The target is a Hikeshi-like C-terminal domain-containing protein from Chlorophyta.

Target sequence: MSASGPVFAVLFVGNSFPIPSTSLQQVDATHWVLDVCAAVGPNYQDLKDVCLFLTQPGSLDATCALGLYVSVGGSGWSYRGCVAASRPSEVMPLLWPESSQPPGPGAVQIGISLEPAQEVAEKEAPKVAAKGDFARRVGLDLFRYLESFNIPEQYLPSSILDRWFQKFQHKLQKDPDFLTRQADAL

Starting minibinder: MSVAEKFKRAFVKQVLEALENGASEEERAKIFERYLREVFGGKEIEEVEAEIRKLSPEELAEAALEMLELLMEVVLNPQVYKEALAQ

A model of the two together, with the target as the first chain:
């Protein structure tokens, strides 16, 4: 009767009601699987985003996280994001892996994995790096466009972009800290 | 809607589309100037550039910082900006 383990739900943004963890197939103590086409129909490629969220405070130990993964037709599991007690909900892009053949019945899946927060943090780092690289490139293009107006260096020095990017990298790193936050107060 | 507001909305739209599609971010970032010019068309882009040329160097530097901050906010909070564009 007593619940053990995390209490969570999955929502295909704009395309489903919440799907509670009790409706997923729990394949072992730390893994759950959802048959996507059984849950929302055969047009899985129209789904762009998924929300994963905890529904009961305290159901997820502070040293753990829930990782979300996708799989199409034996493509293996591709990581998409996570939640933790300190950040209990997140919307993630599905980015369905490409398949050369239509997947068979039950071959389109969402996987949820209970993992040590430190191990999930290692999977989040490439996401942060990719965001940082994207922002750097767009910011550089913007800066070069504005420079084309022949602004004196004293008003738009090249160091502005570097300072901006350092501030941005700092803000990006704070998001991953939710996985390694210390319980140093209280 | 002013030309400056149209420019900002087009910028946000292009950033969000690049983030959502998961395609090569390097390729999408490199086409920033191209997409903005295509979205506004030659007439509106020329109007934006004419307004930019009216700015003092100090005003233009402030605008650059404002646009860089907008980029940061969109990358950090894309859902907020998706909702703002839908209005």
């Amino acid at each position: 009767m007593s619940a053990s383990g995390p209490v969570f739900a999955v929502l295909f943004v704009g395309n489903s009601f919440p799907i509670p963890s009790t409706s997923l197939q729990q394949v072992d103590a730390t893994h759950w699987v959802l048959d996507v086409c059984a849950a929302v129909g055969p047009n899985y490629q129209d789904l762009k985003d998924v929300c994963l969220f905890l529904t009961q405070p305290g159901s997820l130990d502070a040293t753990c996280a829930l990782g979300l993964y996708v799989s199409v037709g034996g493509s293996g599991w591709s990581y998409r994001g996570c939640v933790a007690a300190s950040r209990p909900s997140e919307v993630m892009p599905l980015l369905w892996p490409e398949s050369s053949q239509p997947p068979g019945p039950g071959a389109v899946q969402i996987g949820i994995s209970l993992e040590p927060a430190q191990e999930v943090a290692e999977k989040e780092a490439p996401k942060v790096a990719a965001k940082g690289d994207f922002a750097r490139r767009v910011g550089l293009d913007l800066f070069r466009y504005l420079e084309s107006f022949n602004i004196p260096e004293q008003y738009l020095p090249s160091s502005i972009l570097d300072r901006w990017f350092q501030k941005f990298q700092h803000k990006l790193q704070k998001d991953p800290d939710f996985l390694t936050r210390q319980a140093d107060a209280l | 809607m002013s030309v400056a507001e149209k420019f900002k909305r087009a910028f946000v739209k292009q950033v969000l589309e690049a983030l959502e599609n998961g395609a090569s971010e390097e390729e999408r970032a490199k086409i920033f100037e191209r997409y903005l010019r295509e979205v506004f068309g030659g007439k509106e882009i020329e109007e934006v550039e004419a307004e930019i040329r009216k700015l003092s160097p100090e005003e233009l530097a402030e605008a650059a910082l404002e646009m860089l901050e907008l980029l940061m906010e969109v990358v950090l909070n894309p859902q907020v900006y998706k909702e703002a564009l839908a209005q």

All structures and binding outcomes here are predictions drawn from modelled interfaces, not measurements.

## Mutant 1: E58I/A61I

Glu58 and Ala61, early in the binder's fourth helix, both lean on Tyr155 in a target loop. With E58I/A61I applied, predicted binding is reduced, so the starting sequence remains the working design. Ile61 still meets Tyr155, but Ile58 finds no lasting partner. The lost contact may matter, or a branched side chain at 61 may sit awkwardly against the loop.

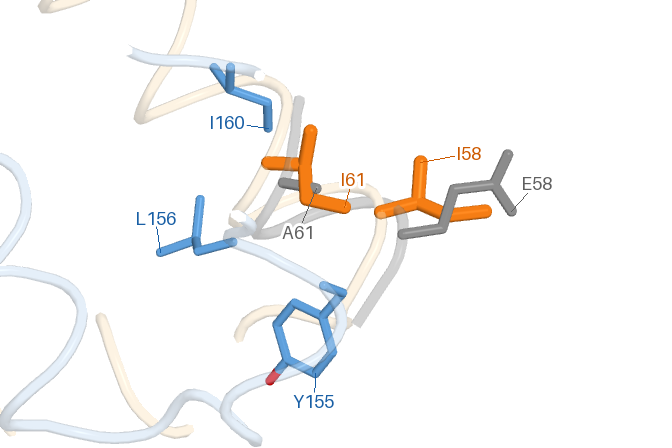
E58I/A61I beside target Tyr155, Leu156 and Ile160, with old side chains gray, new ones orange and target residues blue. In every panel, a dashed line is a polar contact in that particular model; the text goes by what most predictions agree on, which may be fewer bonds.

## Mutant 2: R53K/L71F

The binder's Arg53, in helix 3, lies against target Phe149, while Leu71, in helix 4, sits against target Val138 and Trp164. This mutant brings a large loss in predicted affinity and is dropped. The model cannot place it reliably, so there are no contacts to read. Lysine keeps the charge at 53, which makes me suspect the rigid ring at 71, though the two are not separated.

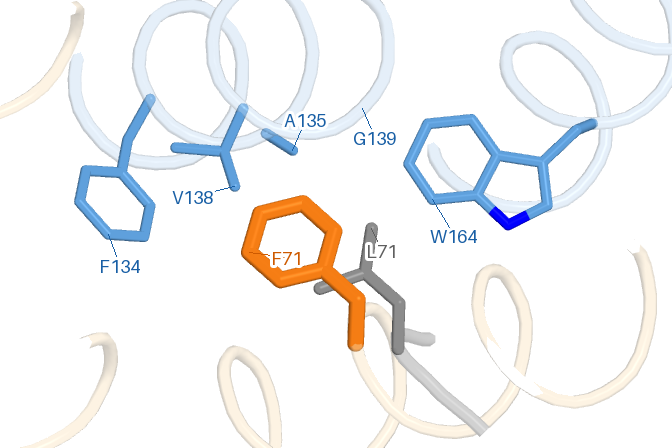
L71F with target Phe134, Val138 and Trp164.

## Mutant 3: F7K/L71D

Phe7 in the binder's first helix only grazes target Tyr145, and Leu71 again starts against Val138 and Trp164. Per the model, binding falls far below the working design, which stays. No dependable complex emerges. Both mutations put charge in place of a hydrophobic side chain, and burying a carboxylate between valine and tryptophan would probably be especially costly.

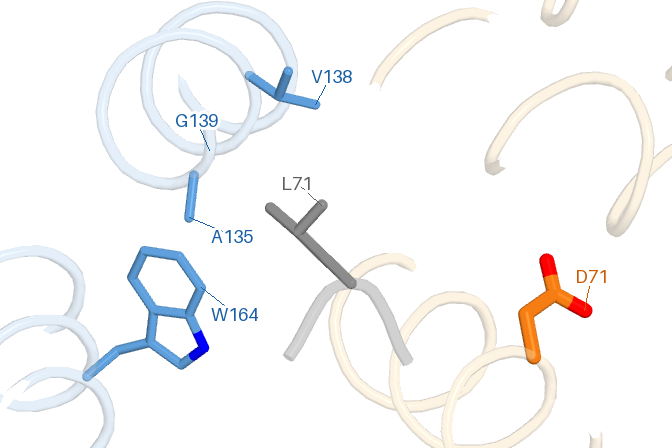
L71D overlaid on the earlier design's pose, with target Val138 and Trp164.

## Mutant 4: E49Y/A64L

The binder's Glu49 hydrogen-bonds to target Tyr145 and touches Phe149, while Ala64 meets target Leu156. Basically, E49Y/A64L leaves predicted binding where it was, and neither mutation is kept. Tyr49 rests on Tyr145 without the hydrogen bond, and Leu64 reaches target Leu142, Phe143 and Leu146 as well as Leu156. There seems to be room at 64, but any gain there may be offset at 49.

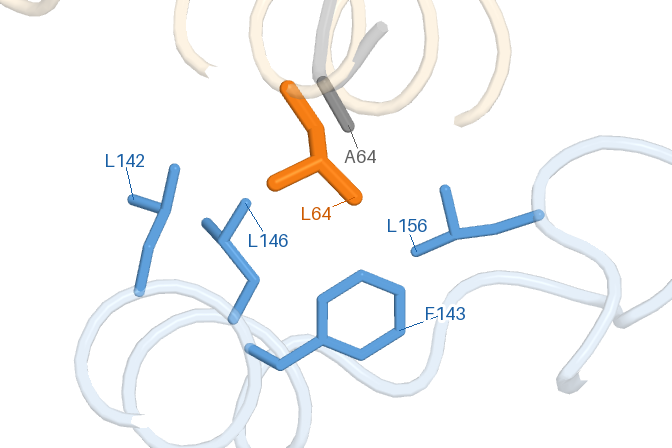
A64L among target Leu142, Phe143, Leu146 and Leu156.

## Mutant 5: V15A/L68A

Val15 in binder helix 1 covers target Phe134. Leu68, midway along helix 4, contacts target Gly139, Leu142, Leu161 and Trp164, with a backbone hydrogen bond to the tryptophan. Trimming both leaves modelled binding about as it is, and the working design stands. Ala15 hardly reaches Phe134, while Ala68 touches Phe143 and Trp164 and keeps the backbone bond. Despite its central position, the leucine side chain apparently is not essential.

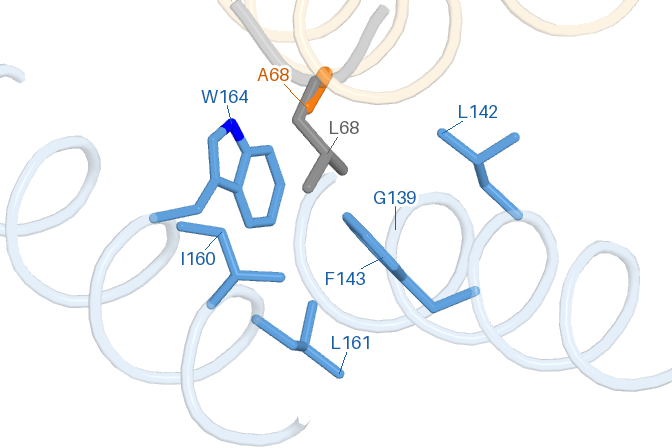
L68A with target Leu142, Phe143, Leu161 and Trp164.

## Mutant 6: E20M/E25I

These binder glutamates are peripheral: Glu20 brushes target Leu95, and Glu25, in helix 2, has no consistent partner. With E20M/E25I applied, binding is presumably reduced, and the pair is set aside. Met20 makes no stable contact, and Ile25 lies against target Arg137. Elsewhere, binder Val75 loses target Lys131, and binder Lys82 its salt bridge to target Asp49. Hydrophobic groups may simply suit this charged rim less well than acids do.

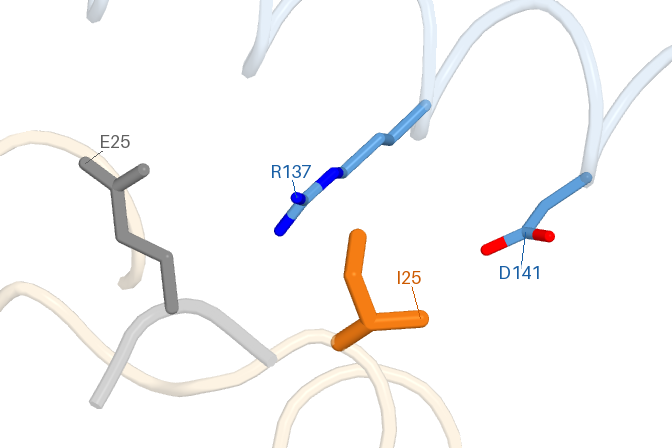
E25I near target Arg137 and Asp141, with the old binder overlaid on the new pose.

## Mutant 7: F7Y/V15K

Both sites are in binder helix 1, with Phe7 just reaching target Tyr145 and Val15 resting on target Phe134. The result is a steep drop in predicted affinity, so nothing carries forward. The model settles on no trustworthy arrangement. Since alanine was tolerated at 15, a long, charged lysine on this nonpolar patch is a plausible cause, although the new hydroxyl at 7 could contribute.

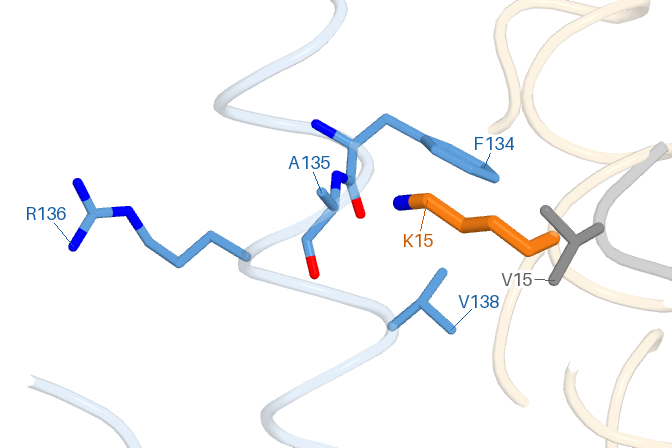
V15K overlaid on the earlier design's pose, with target Phe134 and Val138.

## Mutant 8: A18V/M67K

The binder's Ala18 touches target Phe134, and Met67 in helix 4 lies on target Leu142. Relative to the working design, computed binding moves downward, and the mutant is discarded. Val18 and Lys67 keep those same partners, though binder Leu68 loses target Leu161 and the Lys82 salt bridge goes. My guess is that lysine, while able to pack through its methylenes, brings charge too near a hydrophobic surface.

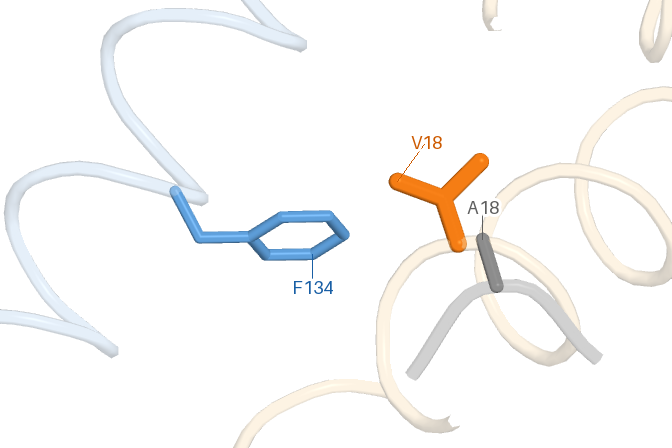
A18V beside target Phe134, with the old binder overlaid on the new pose.

## Mutant 9: K30N/A61Y

Lys30 in binder helix 2 makes glancing contact with target Asp141, and Ala61 sits against target Tyr155. In short, K30N/A61Y pushes predicted binding down, and the working design is unchanged. Asn30 remains marginal. Tyr61 reaches target Leu156, Pro157 and Ile160, but binder Pro57 loses target Pro152 and Glu58 loses Tyr155. The ring may be levering the start of the helix away from the loop.

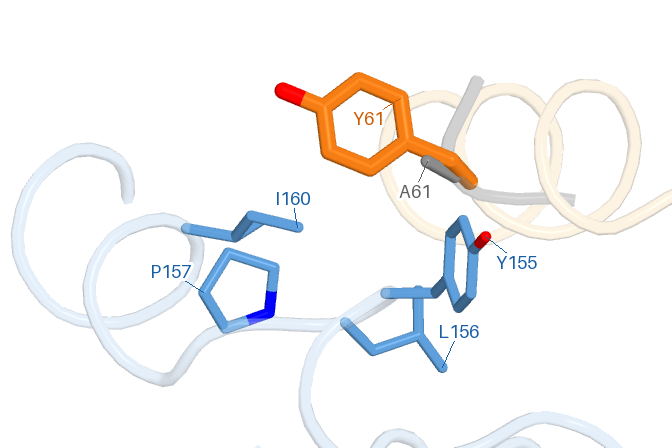
A61Y with target Tyr155, Leu156, Pro157 and Ile160.

## Mutant 10: L76F/V80A

Leu76, at the far end of binder helix 4, contacts target Phe168, Lys171 and Leu172, whereas Val80 in helix 5 has no regular target contact. L76F/V80A strengthens predicted binding, and this becomes the working design. Phe76 keeps the same partners, Ala80 stays clear of the target, and binder Arg53 gains a hydrogen bond to target Ser148. A broader aromatic face probably covers the Phe168 patch better, though an indirect effect of Ala80 cannot be excluded.

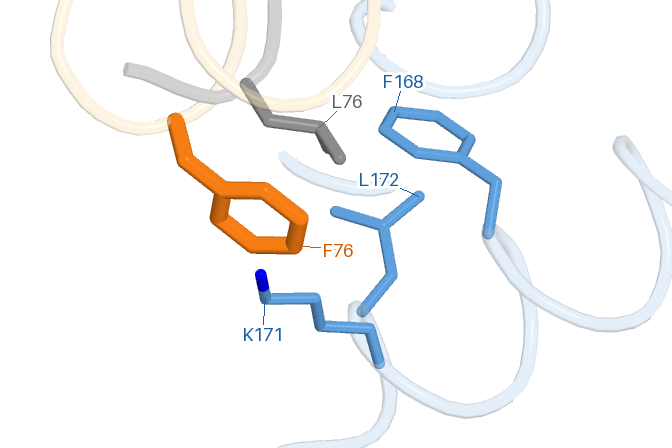
L76F with target Phe168, Lys171 and Leu172, the old binder overlaid on the new pose.

## Mutant 11: L19D/L71M

The binder's Leu19 lies on target Phe134, and Leu71 now contacts target Ala135, Val138 and Trp164. With L19D/L71M applied, predicted binding is greatly reduced, and both are left behind. No reliable docking is found. Methionine is a mild substitution, so the aspartate beside Phe134 could be responsible. Still, phenylalanine, aspartate and methionine at 71 have all accompanied a collapse, each alongside another mutation.

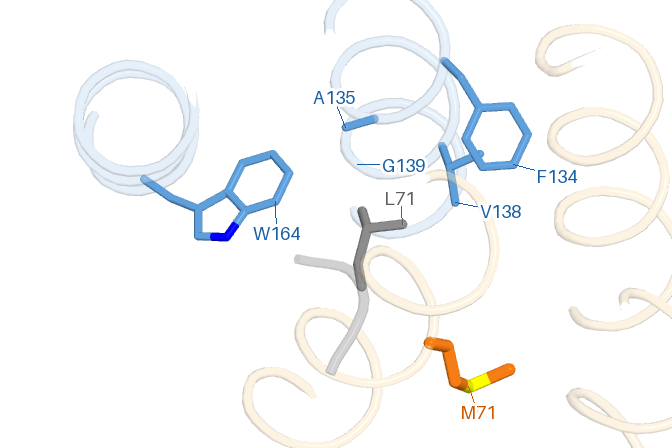
L71M overlaid on the earlier design's pose, with target Ala135, Val138 and Trp164.

## Mutant 12: A61G/L68Y

In the working design, Ala61 touches target Tyr155 and Leu156, and Leu68 contacts target Leu142, Phe143, Leu161 and Trp164. This mutant comes out roughly level in predicted affinity and is not adopted. Gly61 only skims the loop. Tyr68 hydrogen-bonds to the target backbone at Gly139 and Phe143 and lies against Gly139, Leu142, Ile160 and Trp164. Losses elsewhere may cancel this, including binder Arg53's bond to target Ser148 and binder Val75's contact with target Phe168.

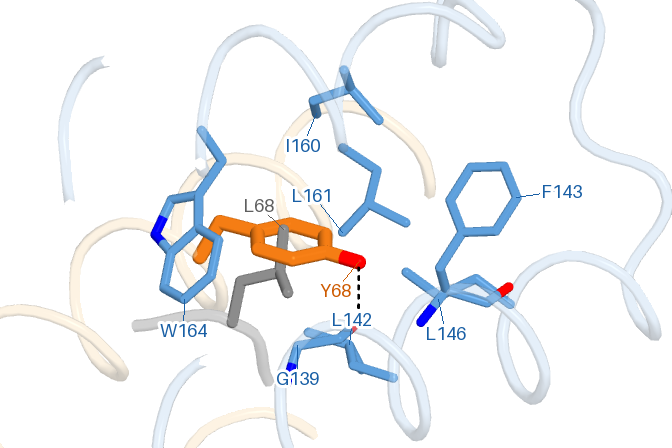
L68Y with target Gly139, Leu142, Phe143, Ile160 and Trp164.

## Mutant 13: F32W/A61G

Phe32 in binder helix 2 currently rests on target Tyr145, and Ala61 on target Tyr155 and Leu156. Per the model, binding moves neither up nor down appreciably, so the working design stays. Trp32 finds only the same tyrosine, and Gly61 again has little contact with the loop. The larger ring seems to add little, and the methyl at 61 looks dispensable.

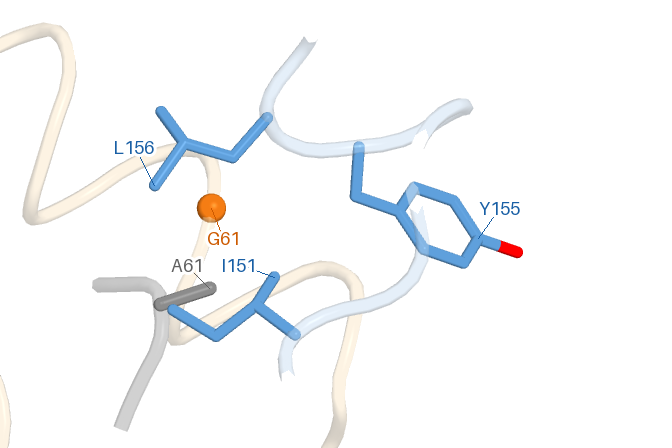
A61G beside target Ile151, Tyr155 and Leu156.

## Mutant 14: A61G/M72T

Ala61 again starts against the target's Tyr155 loop, while the binder's Met72 spreads across target Trp164, Lys167, Phe168 and Lys171. Together, A61G/M72T push predicted binding upward, and both join the working design. Thr72 hydrogen-bonds to Trp164 and stays against Phe168, although binder Glu69 loses its salt bridge to Lys167. Gly61 appeared in two neutral mutants, so I lean toward the threonine's short reach and hydroxyl as the explanation, but it is never tested alone.

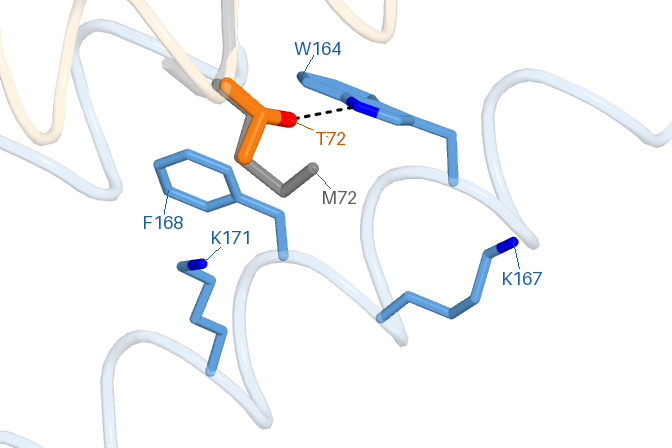
M72T with target Trp164, Lys167, Phe168 and Lys171.

## Mutant 15: A18V/L68Y

The binder's Ala18 sits on target Phe134, and Leu68 now contacts target Leu142, Phe143 and Trp164. A18V/L68Y strengthens modelled binding, and both mutations are carried forward. Val18 stays on Phe134, Tyr68 again bonds to the target backbone at Gly139 and Phe143, and binder Ala64 picks up target Leu146. Tyrosine plausibly fills this hollow while satisfying its hydroxyl. Neither mutation brought a gain with its earlier partner, so the benefit may depend on their combination or on Thr72.

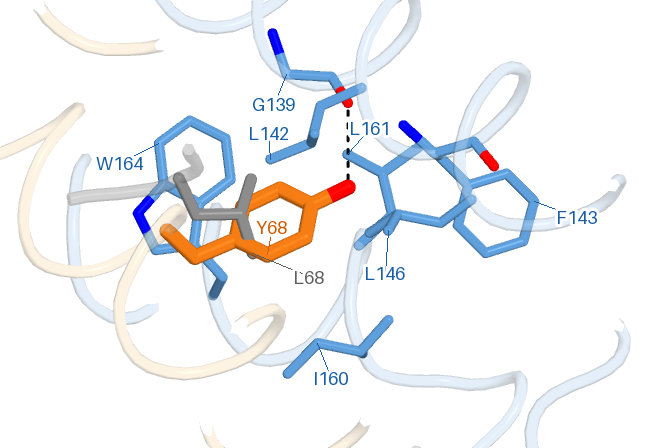
L68Y among target Gly139, Leu142, Phe143, Ile160 and Trp164.

## Mutant 16: G61V/Y68L

The binder's Gly61 skims target Ile151, Tyr155 and Leu156, while Tyr68 bonds to the target backbone at Gly139 and Phe143. With G61V/Y68L applied, binding is presumably reduced, and the working design is retained. Val61 presses on Tyr155 and Leu156, Leu68 cannot make the tyrosine's side-chain hydrogen bonds, and binder Ala64 loses target Leu146 and Leu156. Either mutation could be responsible, but the result fits the earlier declines with larger residues at 61.

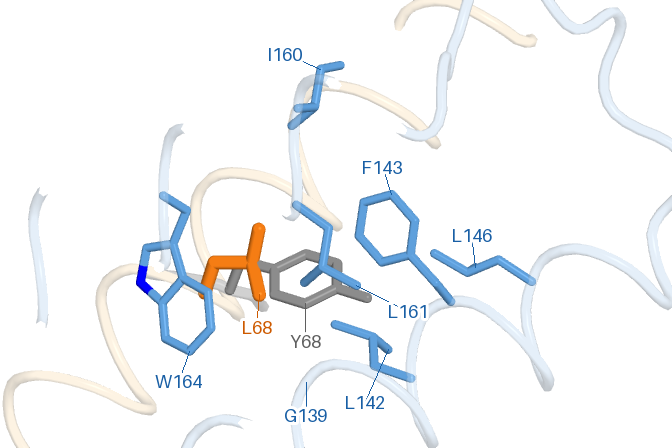
Y68L with target Leu142, Phe143, Leu161 and Trp164.

## What the target wants

The best design is mutant 15, carrying A18V/A61G/L68Y/M72T/L76F/V80A. It is predicted to bind far better than the start, with a confidently modelled interface.

Final sequence: MSVAEKFKRAFVKQVLEVLENGASEEERAKIFERYLREVFGGKEIEEVEAEIRKLSPEELGEAALEMYELLTEVVFNPQAYKEALAQ

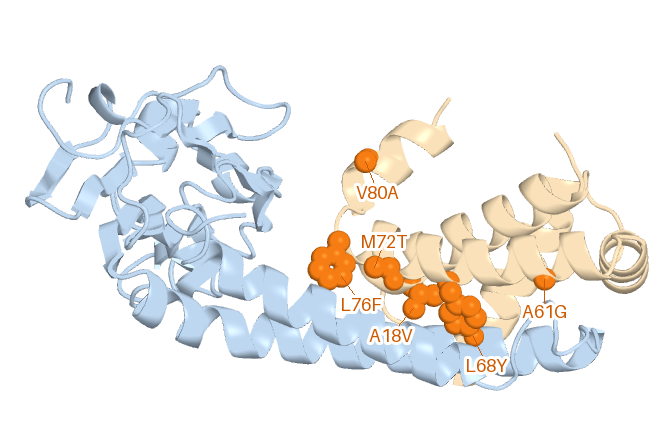
The final complex, with the target pale blue, the binder pale orange and side chains that differ from the start as orange spheres.

The predictions favor a largely hydrophobic face built on binder helix 4, with a few well-placed hydrogen bonds. They prefer glycine or alanine at 61, beside the target's Tyr155 loop, and nonpolar methionine at 67 on target Leu142. Leucine stays at 71, against target Val138 and Trp164. Position 68 tolerates several sizes, but the best combination has tyrosine bonding to the target backbone. It also has threonine at 72, bonding to Trp164, and phenylalanine at 76, over target Phe168 and Leu172.

On the flanks, the models favor nonpolar residues at binder positions 15, 18 and 19 around target Phe134. Binder Phe7, Phe32 and Glu49 meet target Tyr145, and Ile52, Arg53 and Leu60 cover target Phe149. The rim stays charged, with binder Glu25 pairing with target Arg144 and binder Arg28 with target Asp141.

The predictions argue against bulk at 61, replacing Leu71, making the rim glutamates hydrophobic, and putting charge at 7, 15, 19 or 67. Because every mutant changes two residues, each of these single-position preferences remains an inference.